The target is tellurite resistance protein TerB from Azohydromonas.

Target sequence: MSTDRDTDTPEAMARLIALLIVADTKLDPRELAMLDELDAFGRIGIERTEFMRVASELCEELGERLQQRPWLTLSERALIEAELQTVRDPARRRLVARLGAAVITADGRVQDSERVLFDHLLLRWGLTRADVSQAVREDGAGRAS

Starting minibinder sequence: SIREEFRSLSRRERRRRLDEAYKNLMKAIEKNRKAGGKKRKKVLEANDEFLFYKLEFWDLEDQ

Here is the predicted structure of the unmutated complex.
Amino acid sequence: MSTDRDTDTPEAMARLIALLIVADTKLDPRELAMLDELDAFGRIGIERTEFMRVASELCEELGERLQQRPWLTLSERALIEAELQTVRDPARRRLVARLGAAVITADGRVQDSERVLFDHLLLRWGLTRADVSQAVREDGAGRAS
Amino acid sequence: SIREEFRSLSRRERRRRLDEAYKNLMKAIEKNRKAGGKKRKKVLEANDEFLFYKLEFWDLEDQ
């Protein structure tokens, strides 16, 4: 992956979201449309065209192997692990997790590799399903925030 | 609880509930587009509810 050393940048957040997309769907138009509907680019502070450039760079880095193995799960945890260290702010982590979940579910189906990467992200960041979804009524019925 | 209720449903009913949440999300998106972006909070709320059902559906399918 990139040797990007900057933390908590729009580019770091974009790389994580793009990694979740690229493994299975190669920037499915429905996933991009969902990012627009959630104002994802504005919320992470990146232009849509810059997100596409970041995602294209990721595709080039992974593309030969991904093209040969459409369900490639080889080293996905290792790939995302390096990027997980680049976003450390708790609020940015929650934002990335919410946008990542929305992206990988946008077409109504989720590939196993997307689920594995997403579950790994939650585990490594100490996030819960409630942090991703605030509509869980059992323990967070009121929307205090 | 909504989680316990969802877990007690058949797979077919869980899928129906998930599909309904997705439909509601699409409606919220369209209403927000017609409102020029002024109803984004409703989109975010509908998305959170959809994600709850989707993540629960995954967990149950994995078991």

Nothing here is measured: all structures and effects on binding are computed predictions.

## Design 1

Q: In the starting binder, our first parent, R33 forms a salt bridge with target E37, and W58 rests against target I104, T105, V110, R115 and F118. Does R33F+W58F leave predicted binding intact?

A: No, it impairs it severely, and no reliable bound arrangement emerges. Losing the charge pair, shrinking the ring, or both could be responsible.

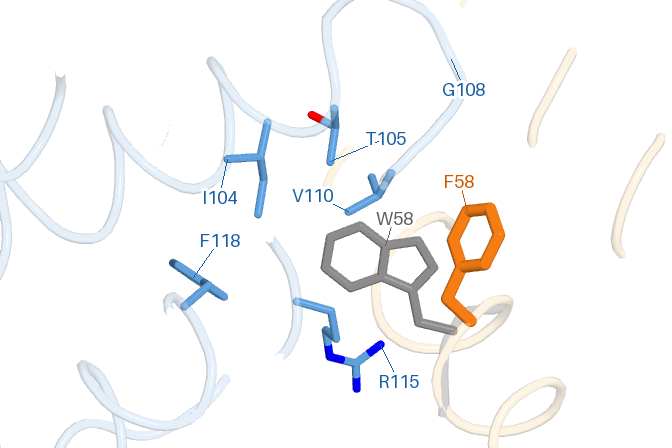
W58F overlaid on the parent's pose near target I104, V110 and F118, with the old side chain gray, the new orange and target residues blue. In every panel, a dashed line is a polar contact in that particular model; the text counts only contacts that most of the models share.

## Design 2

Q: Binder I2 touches target R137, and binder K54 lies against target T105. What does I2L+K54M do to predicted affinity?

A: It raises it greatly, and this design becomes the parent. L2 has no stable contact, M54 stays against T105, and binder Y22 and F50 gain packing with target A106 and G108, respectively. Uncharged methionine may tolerate burial better than lysine, though neither replacement is tried alone.

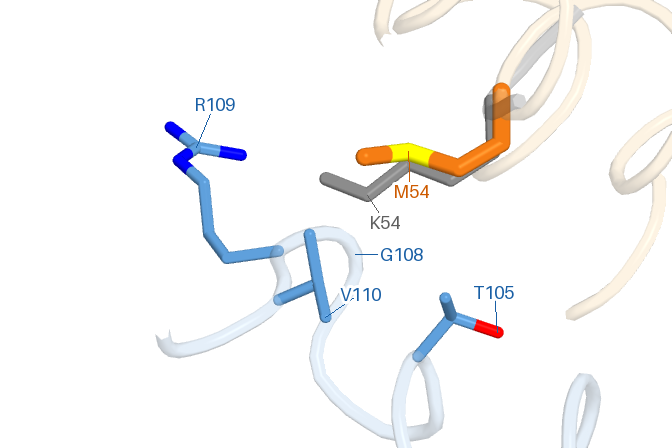
K54M beside target T105, G108, R109 and V110.

## Design 3

Q: Binder D48 pairs with target R98, while binder L51 sits against target A101 and A102. How does D48E+L51K affect the computed favourability of binding?

A: It drops sharply, so the parent stays. The binder cannot be placed with confidence. Lysine probably brings an unwelcome charge to the alanine patch, and the longer glutamate may strain the salt bridge.

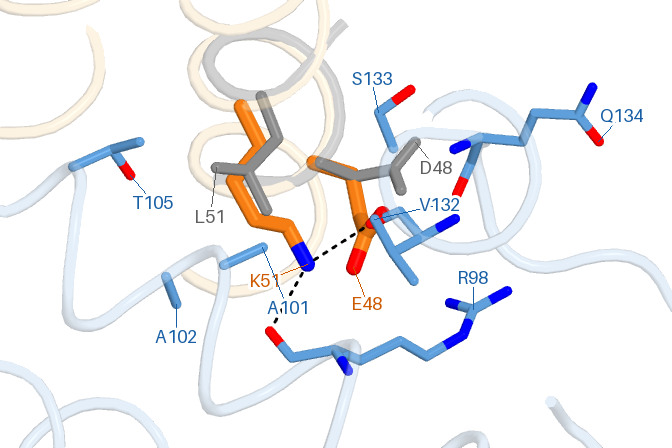
D48E+L51K near target R98, A101 and A102.

## Design 4

Q: Binder N47 touches target L38, and binder E56 has no consistent partner. Is N47H+E56T a predicted improvement over the parent?

A: Yes, and both replacements carry forward. H47 reaches target A102 as well as L38, T56 grazes target S133, and binder R3 picks up target A130. The histidine ring may fill its space more fully, although removing the charge at 56 could also help.

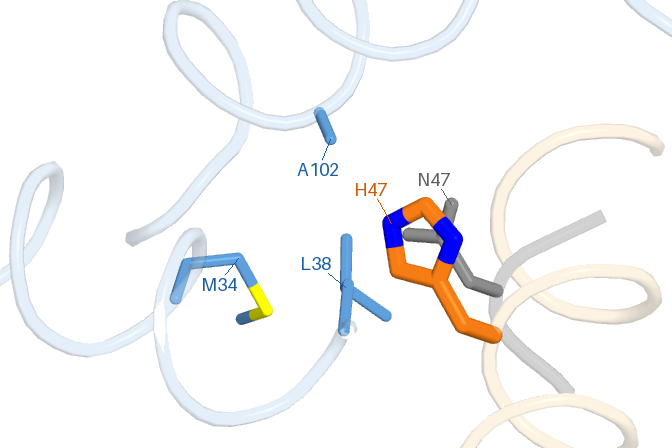
N47H with target M34, L38 and A102.

## Design 5

Q: Binder Y22 hydrogen-bonds to the backbone of target A106 and lies along the A106–G108 loop; binder D48 pairs with target R98. Would one expect Y22P+D48S to bind less well than the parent?

A: Yes, far weaker binding is expected, with no dependable model of the complex. Proline probably disturbs the binder's second helix while removing the loop contacts, and serine cannot form the salt bridge.

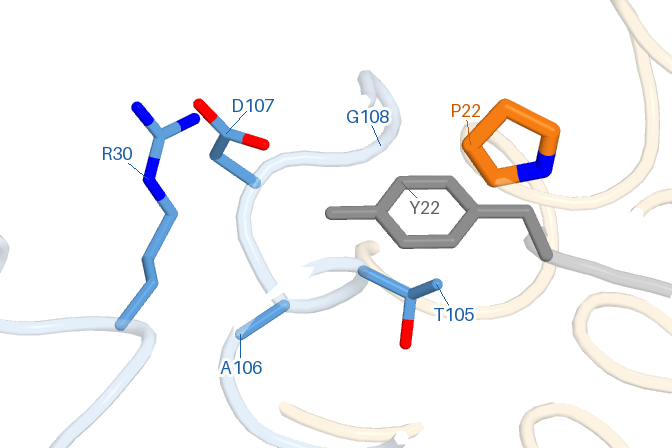
Y22P beside target A106, D107 and G108.

## Design 6

Q: Binder H47 contacts target L38 and A102, and binder W58 spans target I104, V110, R115, F118 and R129. Does H47N+W58F leave predicted binding better or worse?

A: Worse. N47 loses A102, while F58 gives up I104 and F118, despite making a backbone hydrogen bond to R129. Both smaller side chains plausibly fill their sites less well.

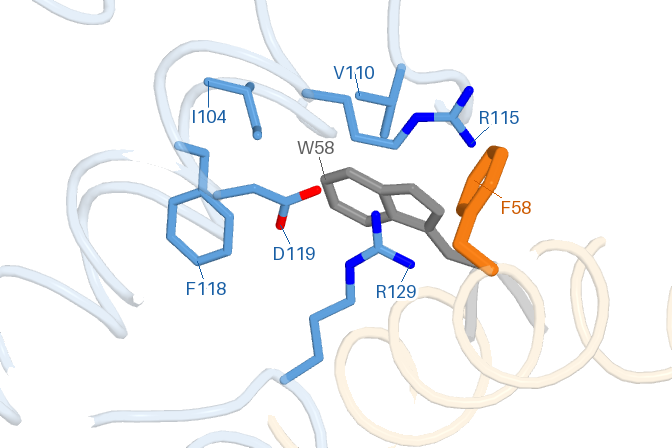
W58F among target I104, V110, R115, F118 and R129.

## Design 7

Q: Binder F50 covers target T105 and G108, and binder L55 meets target V132 and S133. Does F50T+L55I leave modelled binding intact?

A: No, it impairs it badly. T50 makes no lasting contact, and I55 trades V132 for target R129. Threonine seems too short to reach the target, and both new residues branch close to the backbone, which may destabilize the third helix.

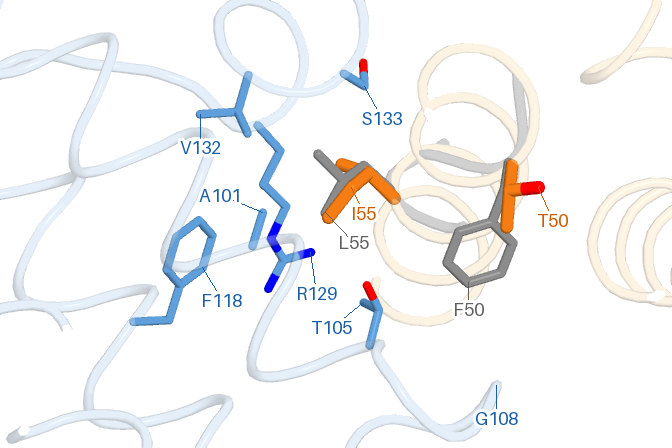
F50T+L55I near target T105, G108, R129, V132 and S133.

## Design 8

Q: Binder H47 lies against target L38 and A102, while binder T56 brushes target S133. What does H47Y+T56N do to predicted affinity?

A: It lowers it greatly. Y47 keeps the packing and adds hydrogen bonds to the backbone of target R98 and A102; N56 still brushes S133. These contacts do not explain the loss, though tyrosine may be too bulky here.

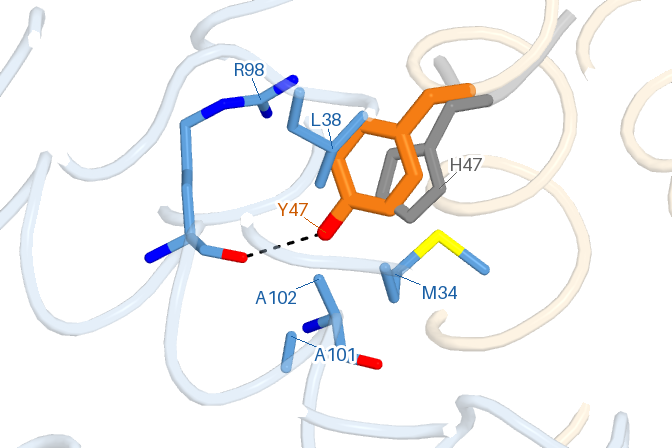
H47Y with target L38, R98 and A102.

## Design 9

Q: Binder R40 forms a salt bridge with target D39, and binder H47 touches target L38 and A102. How does R40Y+H47N affect the computed favourability of binding?

A: It goes down. Y40 leans on L38 and D39 and hydrogen-bonds to the L38 backbone, while N47 keeps only L38. The new bond apparently fails to offset the lost charge pair and histidine packing.

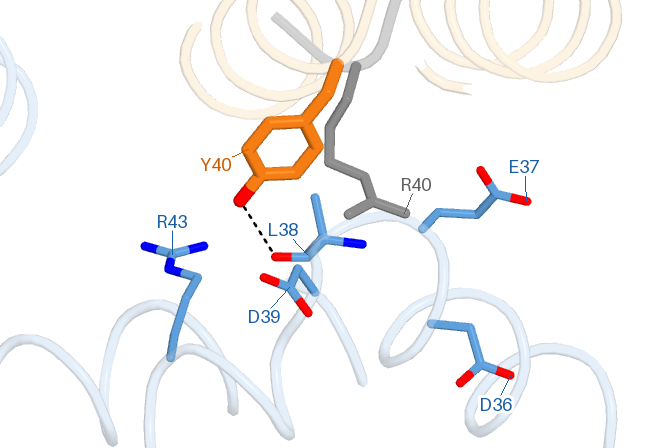
R40Y near target E37, L38 and D39.

## Design 10

Q: Binder Y22 lines the target's A106–G108 loop, hydrogen-bonding to its backbone, and binder M54 touches target T105. Is Y22F+M54F a predicted improvement over the parent?

A: No, it is about on par, and the parent stays. F22 keeps the packing without the hydrogen bond, while F54 adds target G108, R109 and V110. A loss and a gain may cancel, or both may matter little.

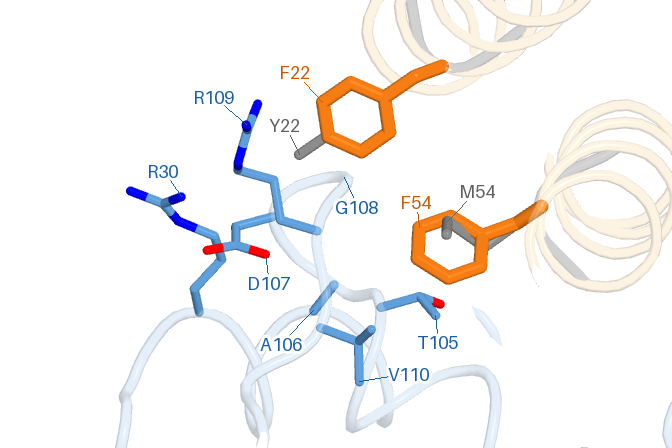
Y22F+M54F along target T105 through V110.

## Design 11

Q: Binder L44 rests on target L38, and binder F52 skims target S133. Would one expect L44E+F52Q to bind less well than the parent?

A: Yes, weaker binding is expected. E44 has no persistent contact, and Q52 only grazes target S133 and R137. Replacing a hydrophobic leucine pairing with a charged group is a likely cost, though Q52 may contribute.

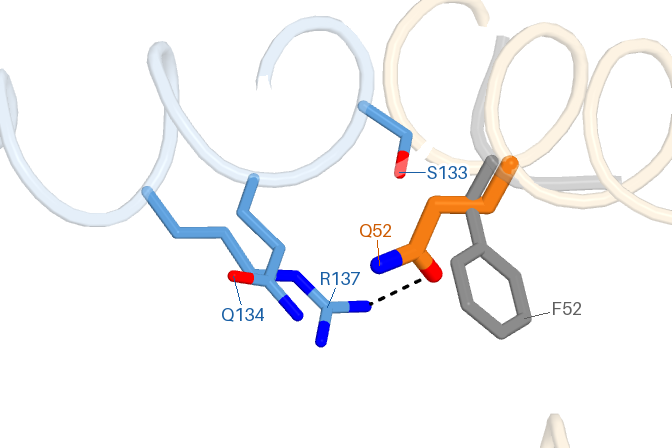
F52Q beside target S133, Q134 and R137.

## Design 12

Q: The parent still has L44 against target L38 and F52 just reaching target S133. Does L44D+F52K leave predicted binding better or worse?

A: Worse. D44 and K52 make only glancing contact with those partners. As in design 11, an acidic side chain seems a poor match for L38, but both designs also remove the ring at 52, so the effects cannot be separated.

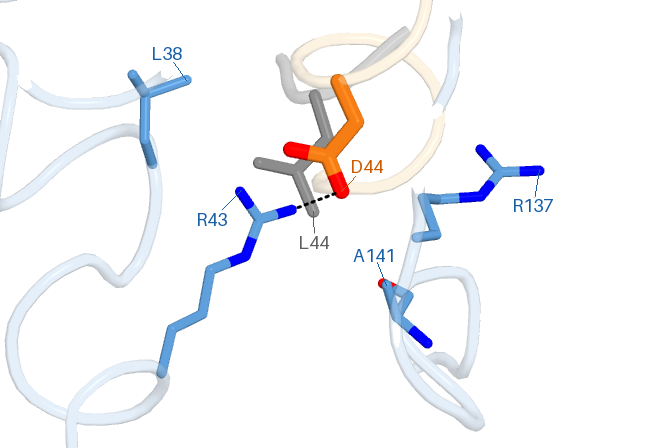
L44D near target L38, R43 and R137.

## Design 13

Q: Binder L2 has no regular target partner, and binder M54 contacts target T105. Does L2K+M54I leave predicted binding intact?

A: Yes, and it improves it, making this the parent. K2 remains unengaged, I54 adds target G108, R109 and V110, and binder W58 gains target D119. Isoleucine may fit the loop snugly. However, F54 reaches the same residues in design 10 without a net gain, so shape or the accompanying replacements probably matter too.

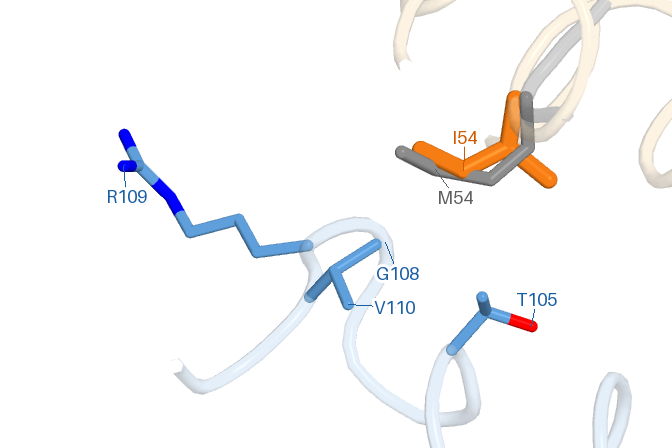
M54I against target T105, G108, R109 and V110.

## Design 14

Q: Binder I29 sits against target M34 and E37, and binder R40 pairs with target D39. What does I29H+R40H do to predicted affinity?

A: It lowers it steeply. Both histidines hydrogen-bond to E37, H40 through the target's backbone, but the M34 packing and D39 salt bridge disappear. Hydrogen bonds that compete with water are probably poor compensation.

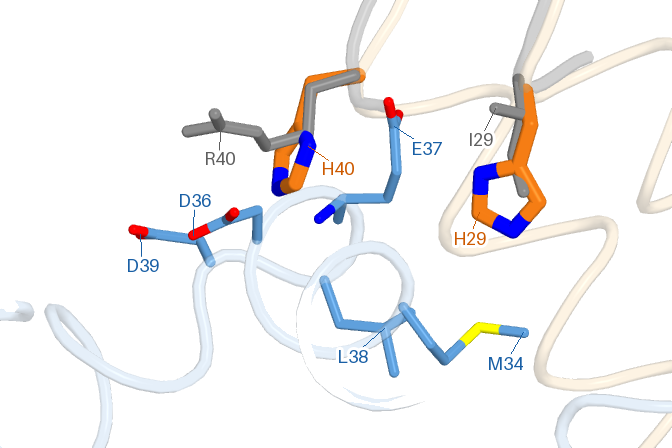
I29H+R40H with target M34, E37, L38 and D39.

## Design 15

Q: Binder H47 meets target L38 and A102, while binder I54 covers target T105 and G108–V110. How does H47N+I54H affect the computed favourability of binding?

A: It falls a long way. N47 retains only L38, H54 retains only T105, and binder F50 loses G108. This fits a preference for nonpolar side chains at 54, although N47 may share the blame.

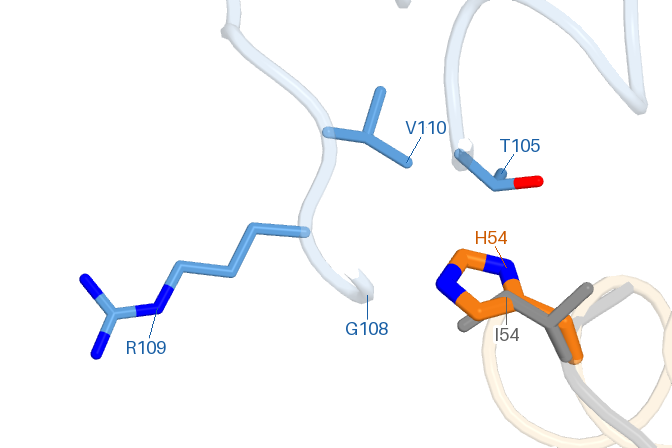
I54H beside target T105, G108, R109 and V110.

## Design 16

Q: Binder I29 contacts target M34 and E37, and binder L55 contacts target A101, V132 and S133. Is I29T+L55P a predicted improvement over the parent?

A: No, it is a large step backward, and the binder's placement becomes uncertain. Proline probably kinks the third helix, which carries most of the interface, while threonine offers M34 less hydrophobic surface.

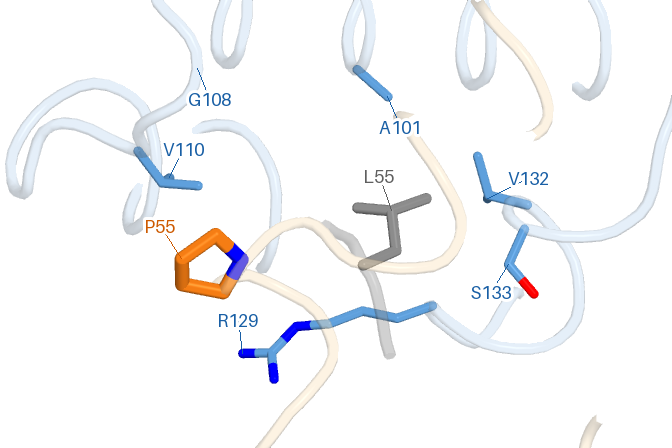
L55P overlaid on the parent's pose near target A101, V132 and S133.

## Design 17

Q: Binder H47 touches target L38 and A102, and binder W58 nestles among target I104, V110, R115, F118, D119 and R129. Would one expect H47N+W58L to bind less well than the parent?

A: Yes, weaker binding is expected. N47 loses A102, and L58 keeps only R129, through packing and a backbone hydrogen bond. Leucine seems too small for tryptophan's site, though its effect is not isolated.

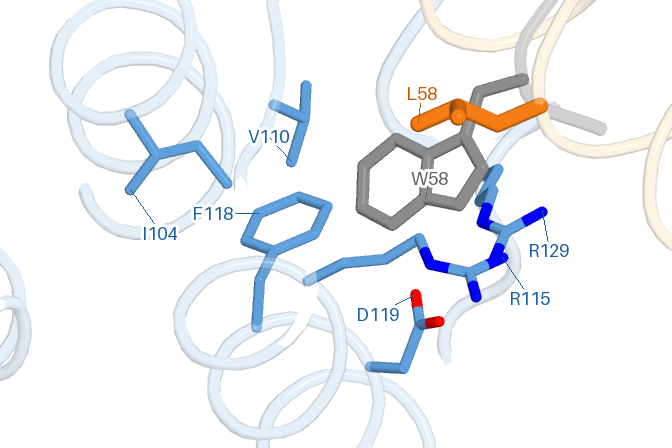
W58L among target I104, V110, F118 and R129.

## Design 18

Q: Binder R40 pairs with target D39, and binder L51 rests on target A101. Does R40A+L51Y leave predicted binding better or worse?

A: Much worse. A40 only brushes target E37 and D39. Y51 keeps A101, adds target V132 and S133, and hydrogen-bonds to the backbone of target R129. The missing salt bridge, crowding by tyrosine, or both may outweigh those additions.

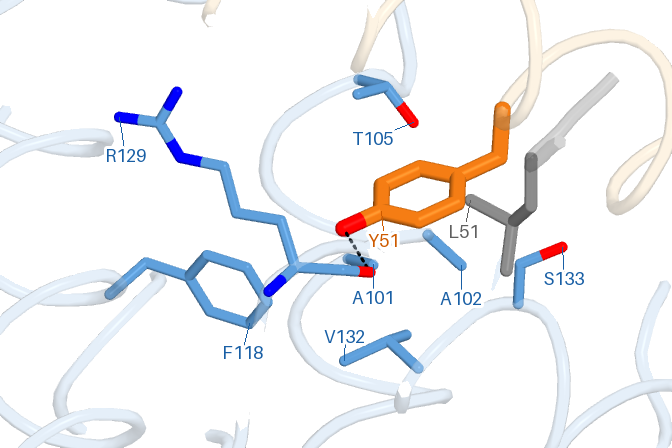
L51Y near target A101, R129, V132 and S133.

## What the target wants

Design 13 is the best overall, with far better predicted binding than the start. Its net replacements are I2K+N47H+K54I+E56T.

Final sequence: SKREEFRSLSRRERRRRLDEAYKNLMKAIEKNRKAGGKKRKKVLEAHDEFLFYILTFWDLEDQ

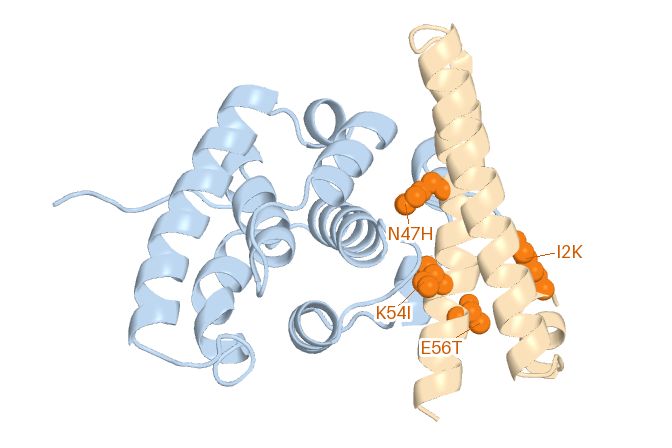
The final complex, with the target pale blue, the binder pale orange and side chains that differ from the start as orange spheres.

The predictions favor a largely nonpolar face on the binder's third helix: L44 against target L38, F50 over target T105 and G108, L51 and L55 around target A101, and a large W58 ring reaching target I104, V110 and F118. They also favor histidine at 47, between target L38 and A102, and a hydrophobic residue such as isoleucine at 54, along the target's G108–V110 loop. On the second helix, they favor nonpolar I29 against target M34 and an aromatic ring at 22 beside target A106–G108.

Modelled salt bridges flank this face. Binder R33 and R40 meet target E37 and D39, while binder D48, D59 and D62 meet target arginines R98, R129 and R115.

The predictions argue against helix prolines, charges on the nonpolar face, smaller residues at 50 and 58, tyrosine at 47 or 51, and trading salt bridges for hydrogen bonds. Because replacements always come in pairs here, each preference for a single position remains an inference.